# Designing a minibinder against a thioredoxin-like protein

The target was the thioredoxin-like fold domain-containing protein from Candidatus Acidulodesulfobacterales.

Target sequence: MNSNSEDSGAHRDGNDNIGDAADITKENKKAIKHEVILLVSKWCEECVPADRVWKTLFDERKDFTYRLIDVSEPEGRRISISLYIRSVPSTIIDGKLSYVGIPTKEDANELLS

Starting binder: QRLIFDLIFENMSREEKIEPLREWFELFQEEEDDVEFTEEDADDVLEEGEDDDFDLLEWFERRLAQ

The predicted pose of the binder on its target:
Amino acid sequence: MNSNSEDSGAHRDGNDNIGDAADITKENKKAIKHEVILLVSKWCEECVPADRVWKTLFDERKDFTYRLIDVSEPEGRRISISLYIRSVPSTIIDGKLSYVGIPTKEDANELLS
Amino acid sequence: QRLIFDLIFENMSREEKIEPLREWFELFQEEEDDVEFTEEDADDVLEEGEDDDFDLLEWFERRLAQ
């Protein structure tokens, strides 16, 4: 496919193979590698920026599932009790408490490597 | 980060906290435990909960060890 050559004017960045269609198409064959849960609470101001970091990464990587779970709901209670989690926001990856607080995007990427 | 005990019970009166505390304790118990969470237990948790570093789950562990 000769998609790029046009490069020129008209601001058509979309035709420079951004997001390489082959990589996107191969997503159908990629296994999901991780499950990420962010444990949050209704009154938690710090949970907003933590969610923003994980959502940004989720839009970019597509190799993990991402859920927000409120600690006051039954599932959140079970998670906090079973993993002995005492504060929010907390990040659980593949069933293990992996980070407490607000990660940077770089930290979040490293947690998934 | 914020402590879960502080966040869950923010904006609740003392009386409003009792049933959620009982529910958390019941969920914390294993099948082999059969310990009732009494009103005295709730009073104790709420009094100790005034400390900055109160740990609810650690309190539950101590209570079940009695």

All structures and binding outcomes here are computational predictions, not measurements.

## Round 1: N11R

N11R left predicted binding essentially unchanged. The binder had no reliable pose with either asparagine or arginine at this loop position, and the starting design remained the incumbent.

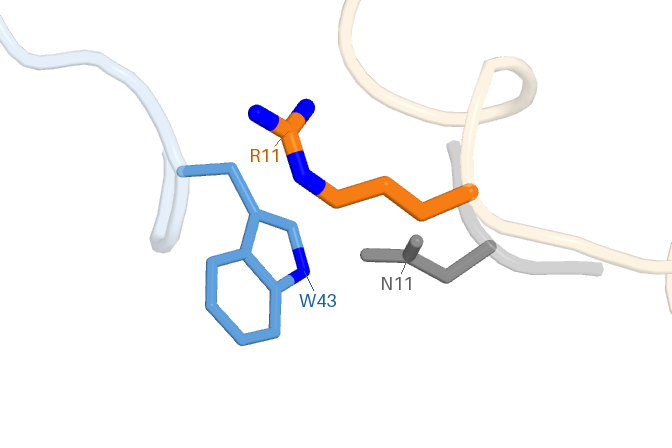
N11R near target Trp43, with the old side chain gray, the new one orange and target residues blue. Only one of the repeated predictions is pictured each time, with dashes for its possible hydrogen bonds; the text counts only contacts that most of the models share.

## Round 2: I8L + E23D + L27D

With I8L + E23D + L27D, the binder was predicted to bind far more tightly and became the incumbent. A defined pose emerged, with Leu8 in helix 1 against target Val71 and Ser72. In helix 2, Asp23 grazed target Arg77 and Asp27 formed a salt bridge with it. Replacing leucine with a carboxylate suits this basic patch, although no mutation was tested alone.

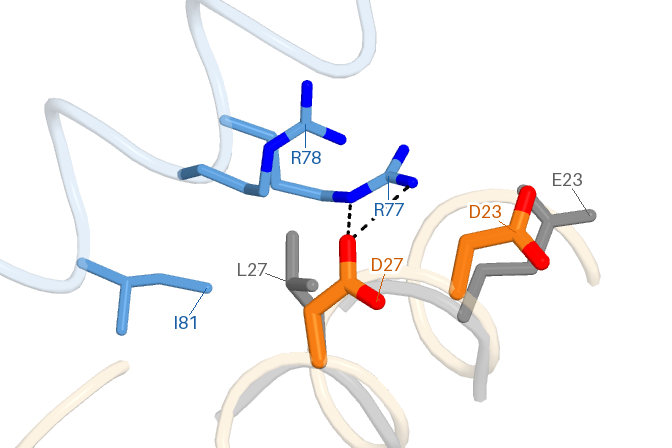
L27D and E23D with target Arg77, Arg78 and Ile81.

## Round 3: Q1P

Q1P gave much tighter predicted binding and was kept. The binder's Gln1 had touched target Ser87 and Val100 and hydrogen-bonded through its backbone to target Glu46. Proline retained only the Val100 contact, so the contacts did not explain the gain.

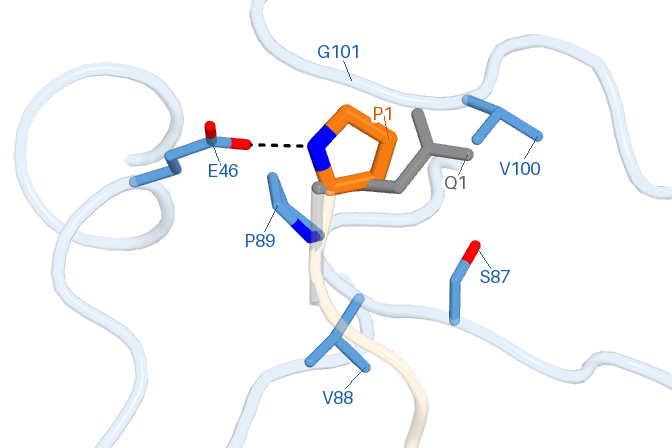
Q1P with target Glu46, Ser87 and Val100.

## Round 4: R2G + I4G + D27M

R2G + I4G + D27M was predicted to bind far more weakly and was dropped. No reliable pose survived. The binder's Arg2 and Ile4 had paired backbone to backbone with target Val88 and Arg86, respectively, and Ile4 had packed against target Val71 and the Ile85–Val88 loop. Glycines could have loosened this segment, while methionine could not replace Asp27's salt bridges to target Arg77 and Arg78.

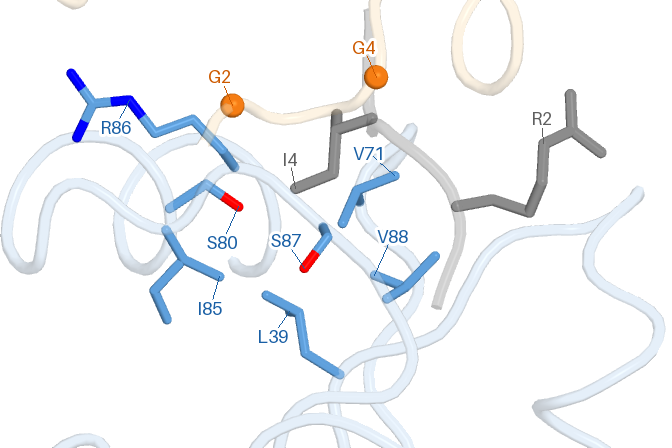
I4G and R2G laid onto the earlier pose, with target Val71 and Ile85–Val88.

## Round 5: P1E + I4V + D23V

Predicted binding fell sharply with P1E + I4V + D23V, and the incumbent stood. The binder's Glu1 restored the backbone hydrogen bond to target Glu46, and Val23 still touched target Arg77. Val4 kept its backbone bond but lost target Val71, Ile85 and Val88, suggesting that valine was too short.

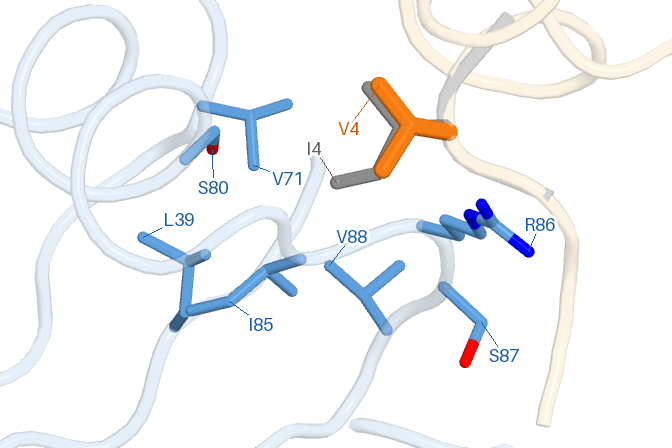
I4V with target Val71 and Ile85–Val88.

## Round 6: W24A

W24A alone was predicted to weaken binding greatly and was discarded. The binder's Trp24, in helix 2, had lain against target Arg77, Ser80 and Ile81, whereas alanine reached only Ile81. The pose shifted, with binder Ile4 leaving target Val71 and the backbone bond to target Val88 passing from Arg2 to Pro1. The broad indole apparently held the binder in register.

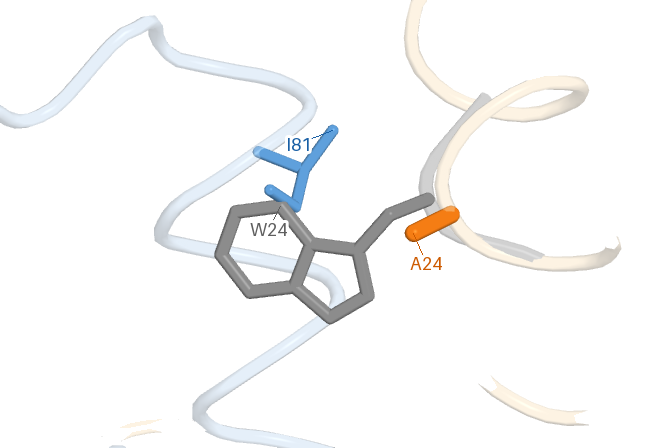
W24A with target Ile81, the old binder laid onto the new pose.

## Round 7: L7A + E10K + L57Y

L7A + E10K + L57Y was predicted to bind more tightly and took over as incumbent. In helix 4, Tyr57 kept leucine's contacts with target Ile81 and Tyr84, reached target Arg86, and hydrogen-bonded to the backbone of target Ser80 and Ile85. That plausibly helped, though it was not isolated.

The binder's Ala7 gave up leucine's packing on target Ser41, Trp43 and Cys44, merely brushing Ser41. Lys10 lay against target Trp43 as glutamate had, while binder Asn11 lost that contact.

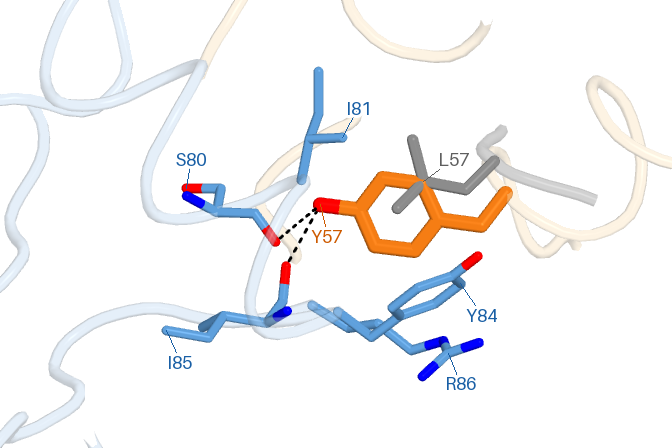
L57Y with target Ser80, Ile81 and Tyr84–Arg86.

## Round 8: I4R + K10E + W24Y

I4R + K10E + W24Y led to far weaker predicted binding and was rejected. No dependable pose remained. The binder had docked with Glu10 before, so suspicion fell on the other two mutations: arginine brought charge to Ile4's largely hydrophobic site, and tyrosine offered less surface than Trp24.

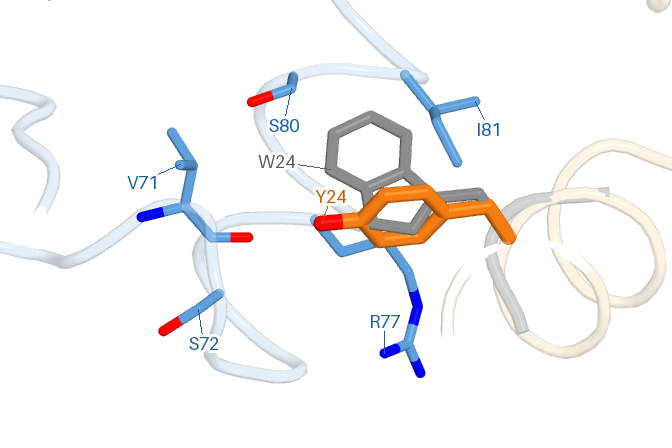
W24Y laid onto the earlier pose, with target Arg77, Ser80 and Ile81.

## Round 9: R2T + F9L

The R2T + F9L variant was predicted to bind more tightly and became the incumbent. The binder's Thr2 preserved the backbone bond to target Val88, and position 9 in helix 1 made no lasting target contact with either side chain. Binder Asn11 regained target Trp43, but the contacts otherwise offered little explanation.

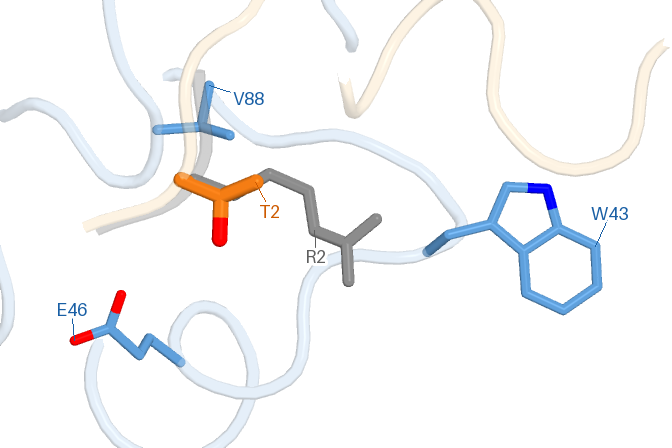
R2T with target Trp43, Glu46 and Val88.

## Round 10: T2Y + I4N

T2Y + I4N was predicted to bind much more weakly and was set aside. The binder's Tyr2 lost the backbone bond to target Val88, and Asn4 held no stable contact. Binder Leu3 took over the Val71 contact and Arg86 backbone bond on the target, as though the segment had slipped to bury a hydrophobic residue in place of asparagine.

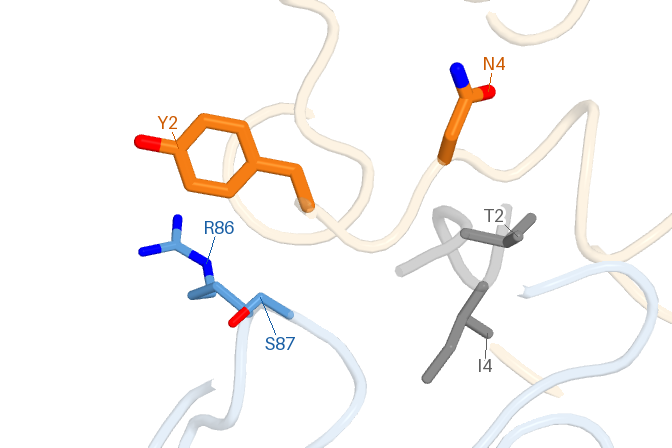
I4N and T2Y with target Arg86 and Ser87, the old binder laid onto the new pose.

## Round 11: T2V + I4L + L8A

T2V + I4L + L8A made little difference to predicted binding, so the incumbent stayed. The binder's Val2 and Leu4 kept their backbone bonds, and Leu4 still reached target Val71, though not Ile85 or Val88. Ala8 only skimmed target Val71 and Ser72. New backbone bonds from binder Ala7 to target Ser41 and Trp43 may have offset the lost packing.

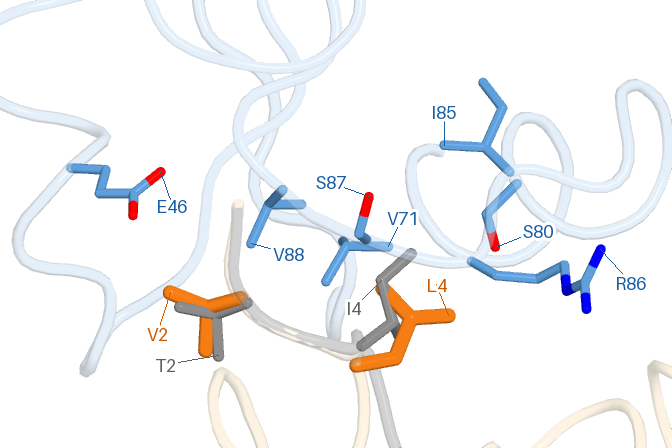
I4L and T2V with target Glu46, Val71 and Ile85–Val88.

## Round 12: P1R + A7G + Y57W

For P1R + A7G + Y57W, predicted binding was far weaker, and the variant was dropped. The binder's Arg1 bonded through its backbone to target Glu46 but left target Val100. Gly7 made only glancing contacts and may have destabilized helix 1. Trp57 kept the hydrogen bond to target Ile85 but lost the one to Ser80, and binder Leu8 slipped off target Val71.

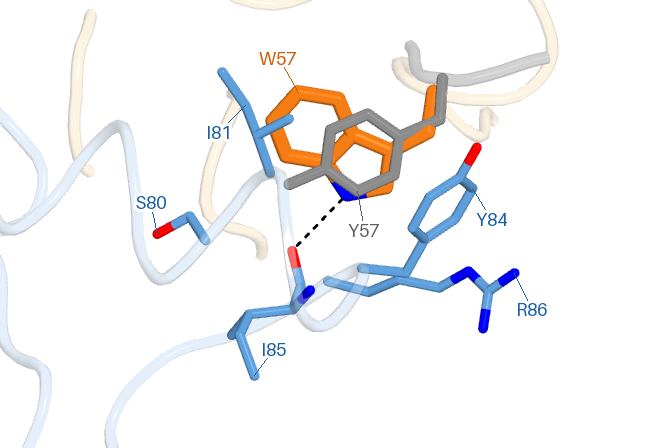
Y57W with target Ser80, Ile81 and Tyr84–Arg86.

## Round 13: P1V + K10R + Y57R

P1V + K10R + Y57R was also predicted to bind far more weakly and was not kept. The binder's Val1 and Arg10 gained hydrogen bonds to target Glu46 and Trp43, respectively. Arg57 bonded to the backbone of target Ile81 but lost tyrosine's hydrogen bonds and packed only against Tyr84. Binder Asp55 also lost its packing against target Arg86. A positive charge near that arginine may have been unfavorable.

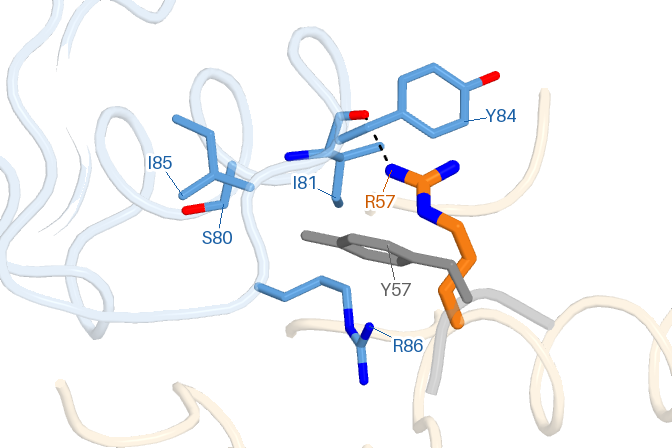
Y57R with target Ser80, Ile81 and Tyr84–Arg86.

## Round 14: I4E + K10L

I4E + K10L weakened predicted binding drastically, leaving the incumbent in place. The binder had no trustworthy pose. Burying a carboxylate among target Val71, Ile85 and Val88 seemed a likelier cause than placing leucine beside target Trp43.

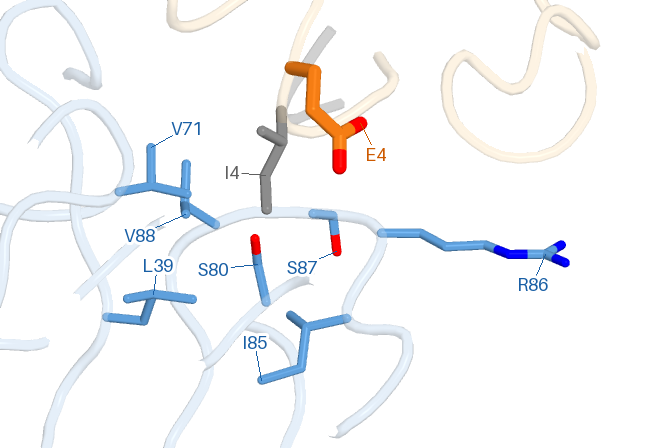
I4E with target Val71 and Ile85–Val88.

## Round 15: T2V + W24S

With T2V + W24S, the binder was predicted to bind much more weakly, and neither mutation was retained. Its Val2 kept the backbone bond to target Val88 and touched target Cys44. Ser24 abandoned tryptophan's contacts for target Ser82 as the pose shifted. Since Val2 had been tolerated in round 11, losing the indole was the probable cause.

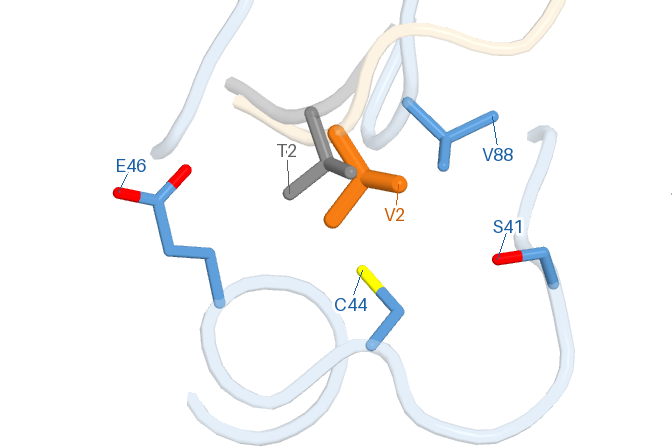
T2V with target Ser41, Cys44, Glu46 and Val88.

## Round 16: I4F + A7I + L8A

Far weaker binding was predicted for I4F + A7I + L8A, and it was rejected. The binder's Phe4 kept most of isoleucine's contacts except target Ile85, Ile7 reached target Cys44, and Ala8 touched only lightly. Binder Pro1 left target Val100, and Thr2 lost its bond to target Val88. Ala8 had been tolerated in round 11, so the added bulk may have displaced the N-terminus.

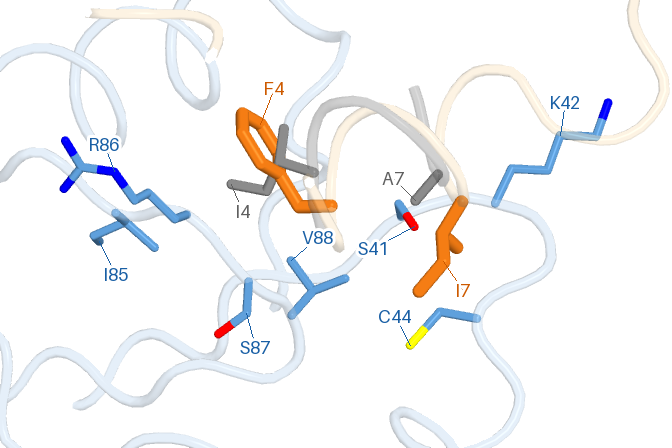
I4F and A7I with target Ser41, Cys44 and Ile85–Val88.

## What this target wants

The best design came from round 9 and was predicted to bind far more tightly than the start.

Final binder: PTLIFDALLKNMSREEKIEPLRDWFEDFQEEEDDVEFTEEDADDVLEEGEDDDFDLYEWFERRLAQ

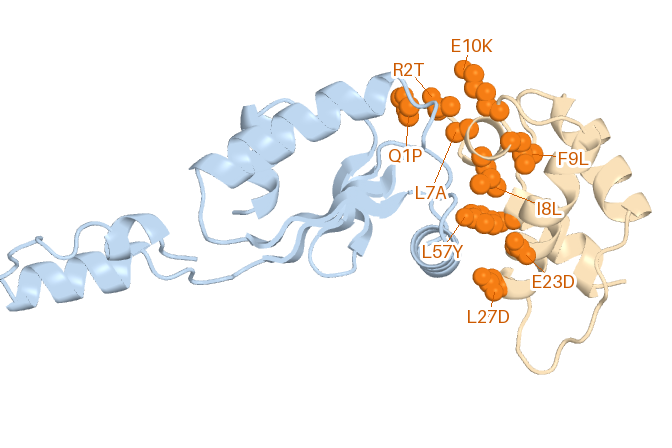
The final complex, with the target pale blue, the binder pale orange and mutated side chains as orange spheres.

The predictions favored a binder N-terminus paired with the backbone of target Arg86 and Val88, with Pro1 on target Val100 and threonine, or perhaps valine, at position 2. Position 4 was best served by isoleucine, or possibly leucine, against target Val71 and the adjacent loop. Smaller, polar, charged or aromatic replacements appeared only in weaker predicted binders, always alongside other mutations.

Further along the binder, the favored arrangement had Trp24 across target Arg77, Ser80 and Ile81, and acidic Asp27 facing target Arg77 and Arg78. Tyr57 combined ring packing with hydrogen bonds to the target backbone, which neither tryptophan nor arginine fully reproduced. Binder Phe28 and Glu61 engaged target Tyr84, and Asp55 paired with target Arg86, though these were never varied.

The predictions argued most clearly against shrinking the binder's Trp24. They also cautioned against trading away Pro1 for a hydrogen bond to target Glu46, which never came with tighter predicted binding.